Swapping side chains on a four-helix minibinder against a CENP-V/GFA domain-containing protein

The target is a CENP-V/GFA domain-containing protein, and the sequence below may be only one domain of it. The binder is a 93-residue helical minibinder.

Target sequence: MKGQCLCGKTHFEAEILNSDVHVCHCTMCRIHTSGVIMTLDIVPKSLNFTANSALKIYDSSEWGERGFCSECGTSLFWRMKNNEYCNVNVFALDLPETDLHLDSEIYIDHKPEFYAFKNHTKQMTEAEVLQLFNENE

Starting design: QRLRARLTRAEQRLVDEVLAGMENGGGGAGFFQVMMSAATPEEMRRLHRELREVRARVRADTSLSPAERKRRLRRERRRVKRRQLERLKARSQ

The predicted pose of the binder on its target:
């Protein structure tokens, strides 16, 4: 599966896990994208940049980092620093929208009141997400 | 809206990798990814209920030192998560 930023200077390839779209409502995602980020999960370690001269990686937390195009600002991915999990901006992928299904909303307890999706989704609070990630806590 | 009952090939490989890694203390991100990808809302609620119950039991045991409590919690949470992955595999057969 191929993807690129808005201006076309950053190109990547990835193997998608499936076509299920995930939404994160956390404050960081909303600030970074000025909206509700919509992602696909990719097969771990399958992200490969084929054009990266404008790629920037922001060290956004203790265990995560965000990739974006420095020329156009397109948010491209979030990944764990240990490379065990990565998701990509669904709209950066060359993928028919008819294949996509809005499946889940995480950090639902951080969602502002003024918007909502009418889709029936799998929902998790911040605490519920952290329970799934934490093997060592 | 339609929930998938069967795992994709990529999901199957991920489940197998996560199960294998649990014995070696691998990262929990794979488990998160499997649950986001393959669990039904009902399975997700069951999982979170079981995890809350483990935490409550471990916190209530006053005979544990802080270090013992942390190890017991990690072990019990891993058992719950492994059981859930095995259920997912079983229903995709």
């Amino acid at each position: 599966m191929k993807g690129q930023c808005l201006c076309g200077k950053t190109h990547f390839e990835a193997e998608i896990l499936n076509s299920d779209v995930h939404v994160c409502h956390c404050t960081m995602c909303r600030i970074h994208t000025s909206g509700v980020i919509m992602t696909l999960d990719i097969v771990p370690k399958s992200l490969n940049f084929t054009a990266n001269s404008a790629l920037k990686i922001y060290d956004s937390s203790e265990w995560g980092e965000r990739g974006f195009c420095s020329e156009c600002g397109t948010s491209l991915f979030w990944r764990m620093k240990n490379n065990e999990y990565c998701n990509v901006n669904v709209f950066a992928l060359d993928l028919p929208e008819t294949d996509l299904h809005l499946d889940s909303e995480i950090y639902i307890d951080h969602k502002p009141e003024f918007y909502a999706f009418k889709n029936h989704t799998k929902q998790m609070t911040e605490a519920e997400v952290l329970q799934l990630f934490n093997e060592n806590e | 809206q339609r929930l998938r009952a069967r795992l994709t090939r990529a999901e199957q490989r991920l489940v197998d990798e996560v199960l294998a890694g649990m014995e070696n203390g691998g990262g929990g991100a794979g488990f998160f990814q499997v649950m986001m990808s393959a669990a039904t809302p009902e399975e997700m609620r069951r999982l979170h209920r079981e995890l809350r119950e483990v935490r409550a039991r471990v916190r209530a045991d006053t005979s544990l030192s802080p270090a013992e409590r942390k190890r017991r919690l990690r072990r019990e949470r891993r058992r719950v998560k492994r059981r859930q992955l095995e259920r997912l595999k079983a229903r995709s057969q």

The starting design sits with helix 2 at the centre of the interface. Its F32 lies against the target's Y85, V129, L132 and F133, while its Q33 reaches L17, D41, Y85 and the backbone of I42. Helix 1 contributes L14, which packs on the target's L17 and P44. Helices 3 and 4 cover the target's C-terminal stretch, where the binder's R77 and K81 hydrogen-bond to backbone groups around Q131 and N134. Everything here, both the poses and the changes in binding, comes from computation and not from a bench measurement.

Each step below is compared with the parent, meaning the best design so far.

1. Step 1 combines T8V, in a loop, with R77Q, on helix 4. Predicted affinity stays about level, so the parent is kept. R77 packs on the target's Q131 and its side chain hydrogen-bonds to the backbone of Q131 and N134; Q77 makes only loose contact near E135, N136 and E137. Position 8 has little contact either way. The binder's L7 gains contacts with the target's I16, L17 and N18, which may offset what the shorter, uncharged Q77 gives up.

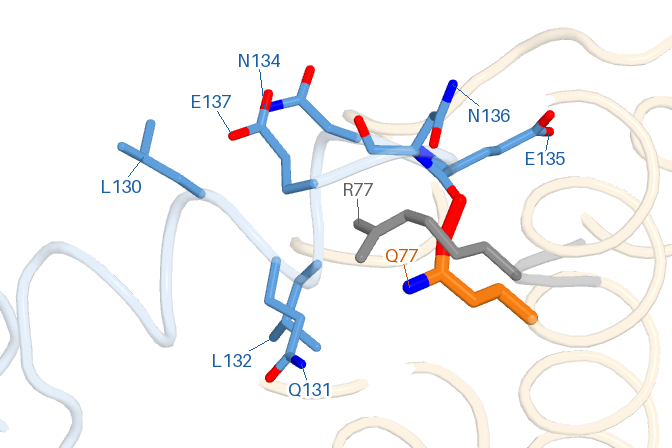
R77Q in close-up, with the old side chain in gray, the new one in orange and target residues L130, Q131, L132, N134, E135, N136 and E137 in blue. These views use one predicted model apiece and draw its polar contacts as dashes; a bond that most other predictions lack is treated as absent in the text.

2. Step 2 is R4E, a charge reversal in the N-terminal loop. The mutation is predicted to be tolerated, with no clear change, and the parent stays. R4 forms a salt bridge with the target's D20, and E4 has no steady partner. Like charges would be expected to repel here, so the level result suggests that this salt bridge contributes little to predicted binding.

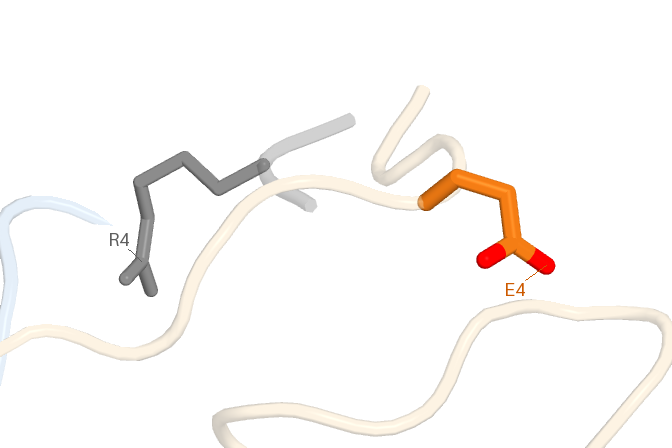
R4E in close-up, with the old binder laid onto the new pose and no target residue close enough to be drawn.

3. Step 3 is R52K, on helix 3. Predicted affinity neither rises nor falls noticeably, and the parent is unchanged. R52 only grazes the target's E128 and Q131, and K52 loses even that. Both side chains are long and positively charged, and there is little contact to lose, so a flat result is unsurprising.

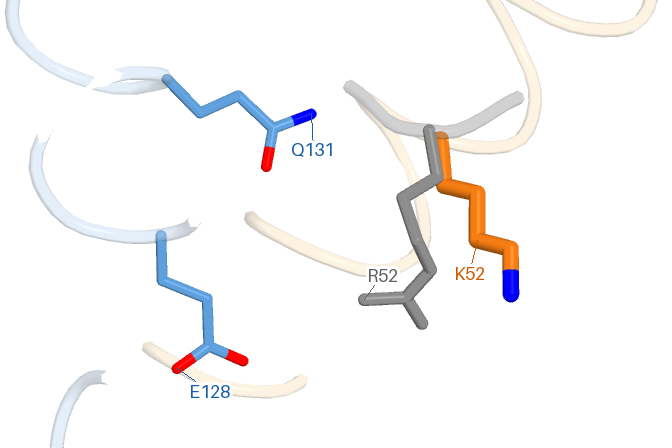
R52K in close-up, with target residues E128 and Q131.

4. Step 4 is Q1L, at the first residue of the binder. It is computed to be neutral, and the parent carries on. Q1 packs on the target's H120, and so does L1. The contact seems to need bulk more than polarity, since a greasy side chain keeps it.

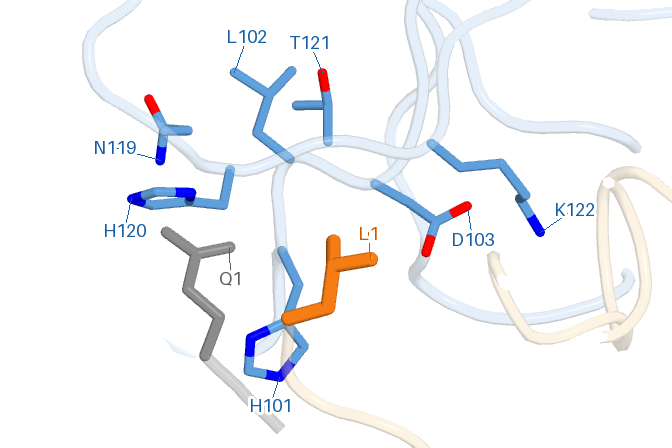
Q1L in close-up, with target residues H101, L102, D103, N119, H120, T121 and K122.

5. Step 5 brings four mutations together: L14A on helix 1, A29N on helix 2, R52H on helix 3 and R74M on helix 4. The set is computed to be unfavorable, and the parent is kept. L14 packs on the target's L17 and P44, but the smaller A14 only brushes L17. A29 sits against M80, E84 and F133, whereas N29 keeps just a loose contact with E84. R74 loses its place on E135. Shrinking one nonpolar contact and putting a polar group into another may both hurt, but the set doesn't show which mutation matters most.

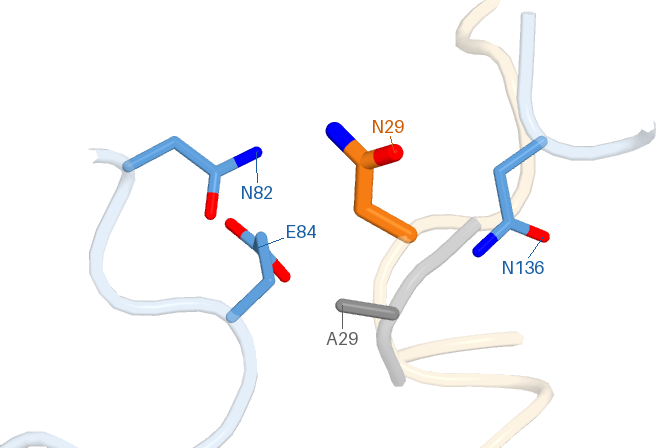
A29N in close-up, with the old binder laid onto the new pose and target residues N82, E84 and N136.

6. Step 6 is E11Q, on helix 1. Predicted affinity holds steady, so the parent remains. E11 packs on the target's L17 and hydrogen-bonds to N18, but it also sits near the like-charged D20. Q11 removes that clash of charge and keeps only a loose contact with N18. The relief and the loss plausibly cancel.

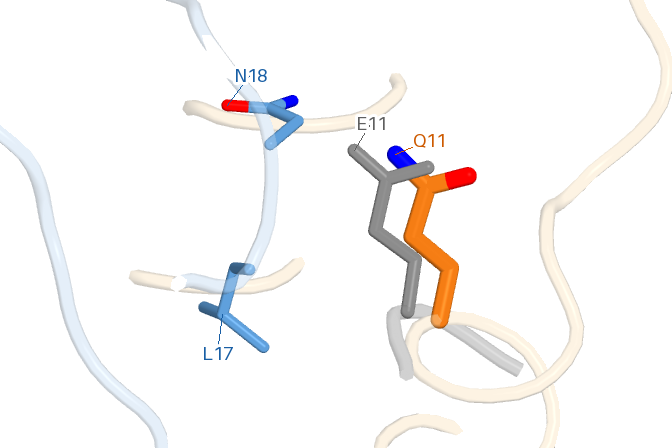
E11Q in close-up, with target residues L17 and N18.

7. Step 7 combines G26H in a loop, S37R on helix 2, H48R on helix 3 and R77L on helix 4. Together they are predicted to be strongly damaging, and the parent stays. The model gives no reliable pose for this variant, so there are no new contacts to compare. In the parent, H48 packs on the target's E128 and L132 and hydrogen-bonds to Q131, and R77 holds backbone groups of Q131 and N134. Leucine can't make R77's side-chain hydrogen bonds, which may contribute, though four changes at once leave the cause open.

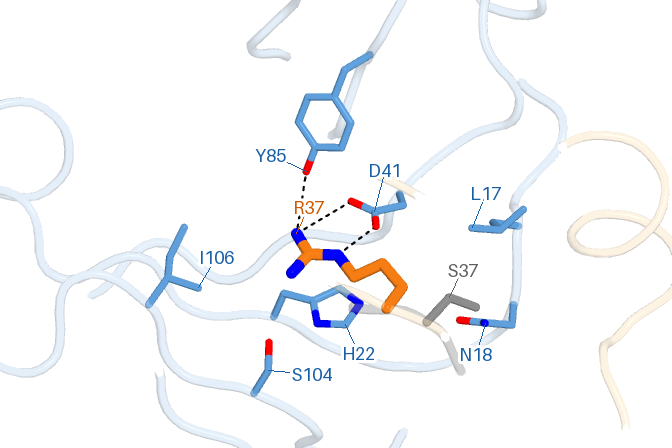
S37R in close-up, with target residues L17, N18, H22, D41, Y85, S104 and I106.

8. Step 8 combines F32K on helix 2, M44L and R52V on helix 3, and R77L on helix 4. A large predicted loss follows, and the parent is retained. Again there is no trustworthy pose. F32 is the parent's aromatic contact with the target's Y85, V129, L132 and F133, and lysine would bring a positive charge to that mostly greasy patch. That is a likely problem, but not one this set isolates.

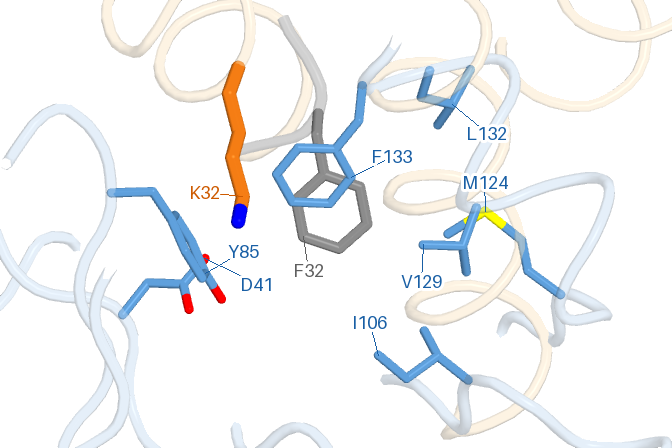
F32K in close-up, with the variant laid onto the earlier design's pose and target residues D41, Y85, I106, M124, V129, L132 and F133.

9. Step 9 is Q33R alone, on helix 2. Predicted affinity falls, and the parent stands. Q33 packs on the target's L17, D41 and Y85, and its side chain hydrogen-bonds to the backbone of I42. R33 keeps Y85 but trades the rest for P44 and the backbone of E84, while the binder's L14 loses L17 and P44. The longer, charged side chain probably doesn't fit where glutamine does.

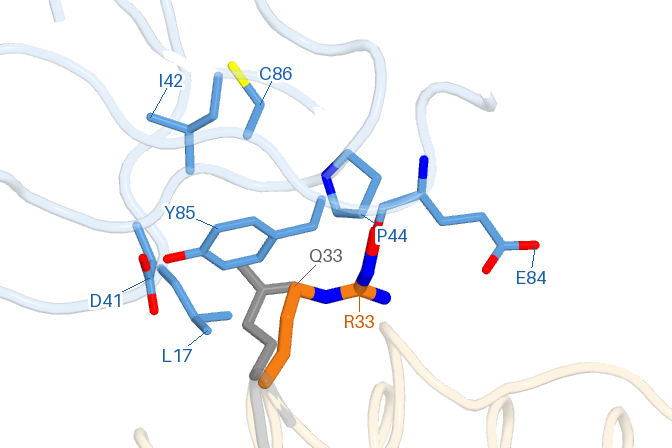
Q33R in close-up, with target residues L17, D41, I42, P44, E84, Y85 and C86.

10. Step 10 is S37N alone, on helix 2. It is computed to be favorable, and S37N becomes part of the new parent. S37 has only loose contacts with the target's L17, N18, D20 and K122. N37 packs on L17 and D41 and hydrogen-bonds to N18, H22 and D41. Asparagine is larger than serine and carries an amide, which suits a spot surrounded by polar partners.

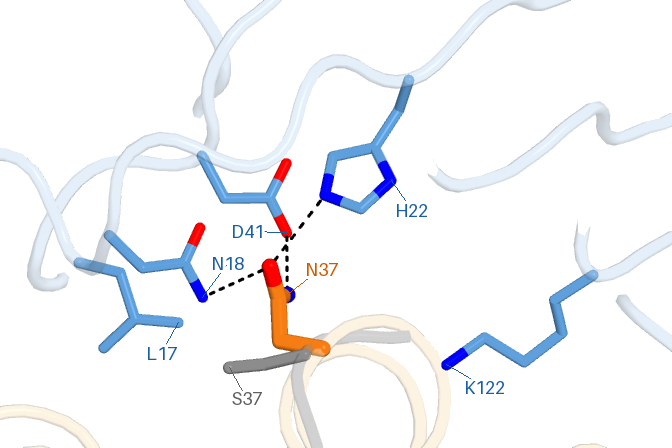
S37N in close-up, with target residues L17, N18, H22, D41 and K122.

11. Step 11 combines M44T, R55N and R59N on helix 3 with K81V on helix 4. The group is predicted to be severely damaging, so the parent with N37 is kept. No dependable pose comes out. In the parent, M44 packs on the target's M124, and K81 packs on L132 while hydrogen-bonding to the backbone of Q131, L132 and N134. Valine can't make those side-chain hydrogen bonds, a plausible but unisolated cause. R55 and R59 have little or no contact to lose.

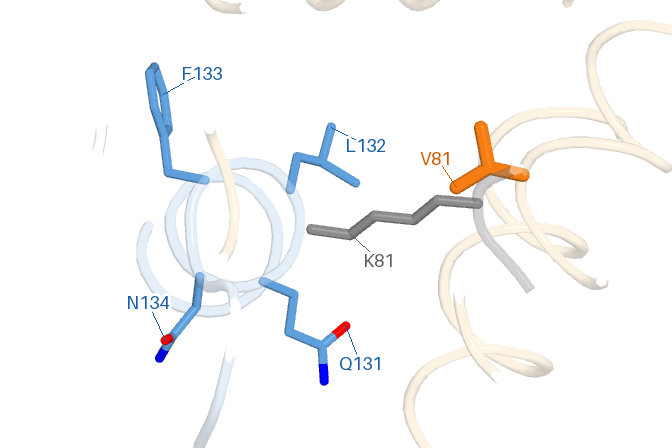
K81V in close-up, with the variant laid onto the earlier design's pose and target residues Q131, L132, F133 and N134.

12. Step 12 combines R2Y in the N-terminal loop, F32Y on helix 2, and H48M and R55K on helix 3. Predicted affinity is essentially unchanged, and the parent stays. Y32 keeps all of F32's contacts, with Y85, V129, L132 and F133. M48 still packs on E128 and L132 but drops the hydrogen bond to Q131, and Y2 now packs on H101. Tyrosine retains the aromatic ring, which probably explains why position 32 accepts it in this set.

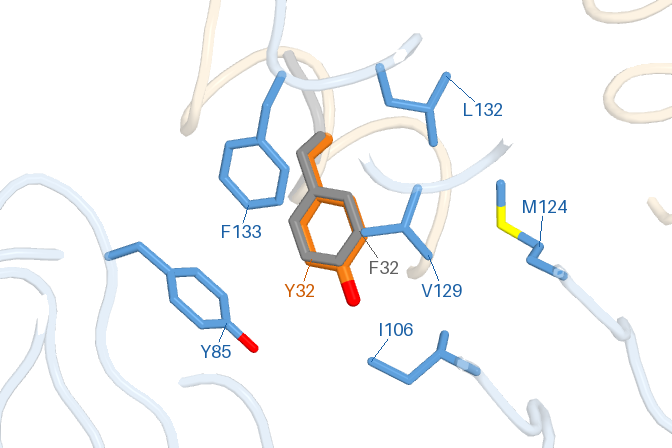
F32Y in close-up, with target residues Y85, I106, M124, V129, L132 and F133.

13. Step 13 pairs F32Y again with L51H, on helix 3. This time the change is predicted to be highly unfavorable, and the parent is kept. Y32 holds the same four target residues as F32, and H51 still packs on Q131 as L51 does. The binder's A29 loses M80 and F133, which seems too little to account for so large a drop. F32Y is tolerated in the previous set, so suspicion falls on L51H or on the pairing, but the contacts don't settle it.

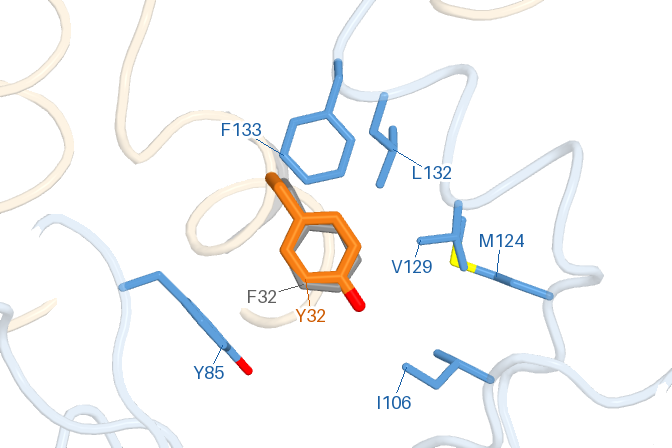
F32Y from the pair with L51H in close-up, with target residues Y85, I106, M124, V129, L132 and F133.

14. Step 14 pairs M36L with A38L, both on helix 2. The pair is predicted to be advantageous, and both mutations enter the parent. L36 keeps the target's H22 and M124 and its own backbone hydrogen bond to K122, but gives up I106. L38, like A38, has only loose contact with K122. Q33 gains a hydrogen bond to D41, while R4 loses its salt bridge with D20. The better-placed Q33 may help, but the pair can't be split into separate contributions.

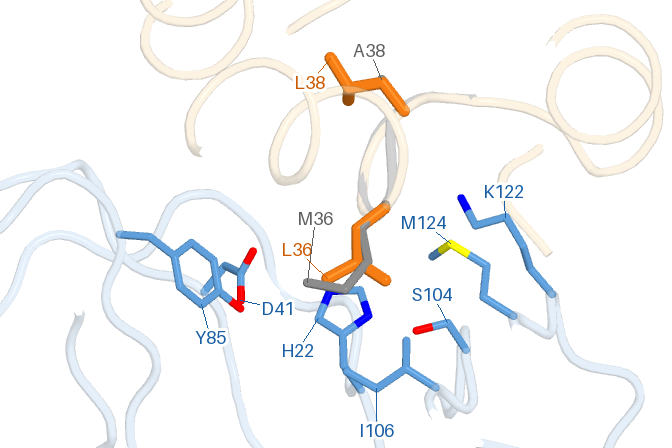
M36L and A38L in close-up, with target residues H22, D41, Y85, S104, I106, K122 and M124.

15. Step 15 combines Q33R, L36M and N37G on helix 2 with H48R on helix 3. Predicted affinity decreases sharply, and the parent is untouched. The pose is too uncertain to read. In the parent, Q33 and N37 hydrogen-bond to the target's D41, and N37 also reaches N18 and H22. Glycine has no side chain to do that, and Q33R is already unfavorable by itself, so both are reasonable suspects within the set.

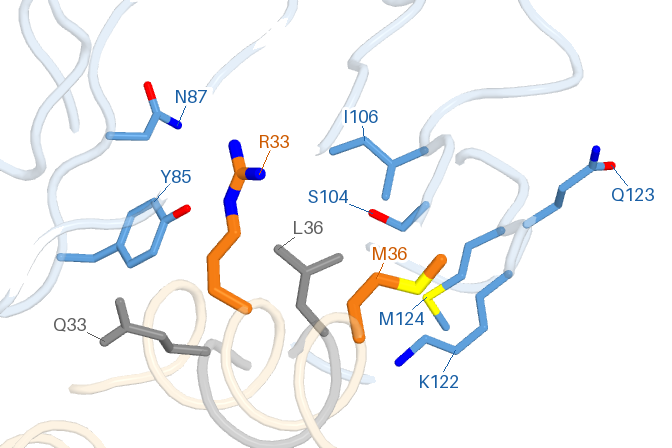
L36M and Q33R in close-up, with target residues Y85, N87, S104, I106, K122, Q123 and M124.

16. Step 16 combines R4K in the N-terminal loop, E11Q and V18T on helix 1, and P41E at helix 3. A predicted gain results, and all four mutations join the parent. P41 has no steady contact, whereas E41 hydrogen-bonds to the target's H120 and packs on H120 and K122. Q11 packs on L17 and its side chain hydrogen-bonds to that residue's backbone. Positions 4 and 18 touch nothing steadily before or after. A negative side chain beside K122 is chemically sensible, so P41E is a good candidate for the gain, though it isn't tested alone.

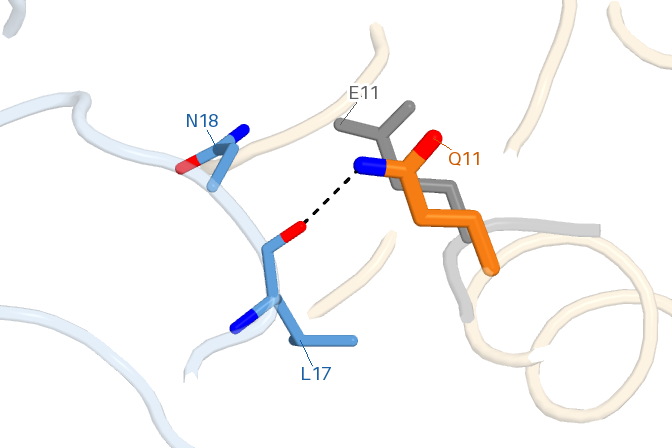
E11Q in close-up, with target residues L17 and N18.

The overall best is therefore the design from step 16, which carries R4K, E11Q, V18T, M36L, S37N, A38L and P41E. Against the starting design, its predicted gain is large.

Final design: QRLKARLTRAQQRLVDETLAGMENGGGGAGFFQVMLNLATEEEMRRLHRELREVRARVRADTSLSPAERKRRLRRERRRVKRRQLERLKARSQ

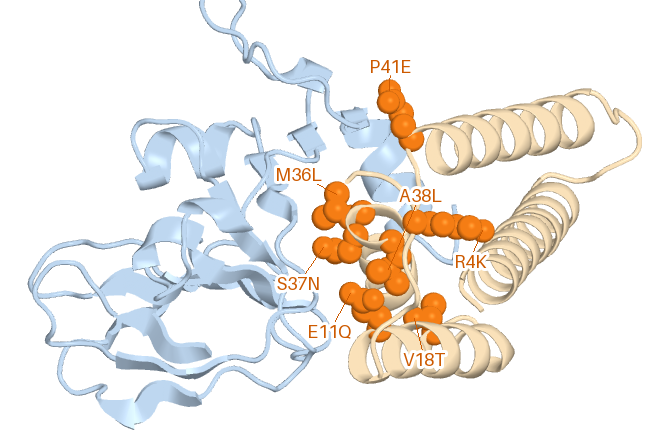
The whole final complex, with the target in pale blue, the binder in pale orange and the side chains that differ from the start as orange spheres.

What does this target want from a binder? The predictions favor a helix 2 that is greasy at one point and neutral-polar at the next. Position 32 calls for an aromatic ring against the target's Y85, V129, L132 and F133: F is kept throughout, and Y is tolerated in one set. Position 33 favors Q, near D41 and I42, and R is unfavorable there even alone. Position 37 has the clearest single improvement, with N reaching N18, H22 and D41. Position 36 works with M or L against H22, and L comes out ahead only in company with A38L.

Around that core, the predictions favor keeping L14 and A29 as small-to-medium nonpolar contacts, M44 near K122 and M124, and L51 on Q131, although their replacements are tested only in combinations. An acidic residue at 41, near H120 and K122, looks promising with the same caveat. On helix 4, K81 and R77 supply hydrogen bonds to the target's C-terminal backbone; Q77 is tolerated alongside T8V, but L77 appears only in sets that fail badly.

The things to avoid are a positive charge at 33 and, less certainly, at 32 or 48, and the loss of the side chain at 37. Positions 1, 4 and 52 accept conservative changes, and 4 even accepts a charge reversal, so the predictions give little reason to spend effort there.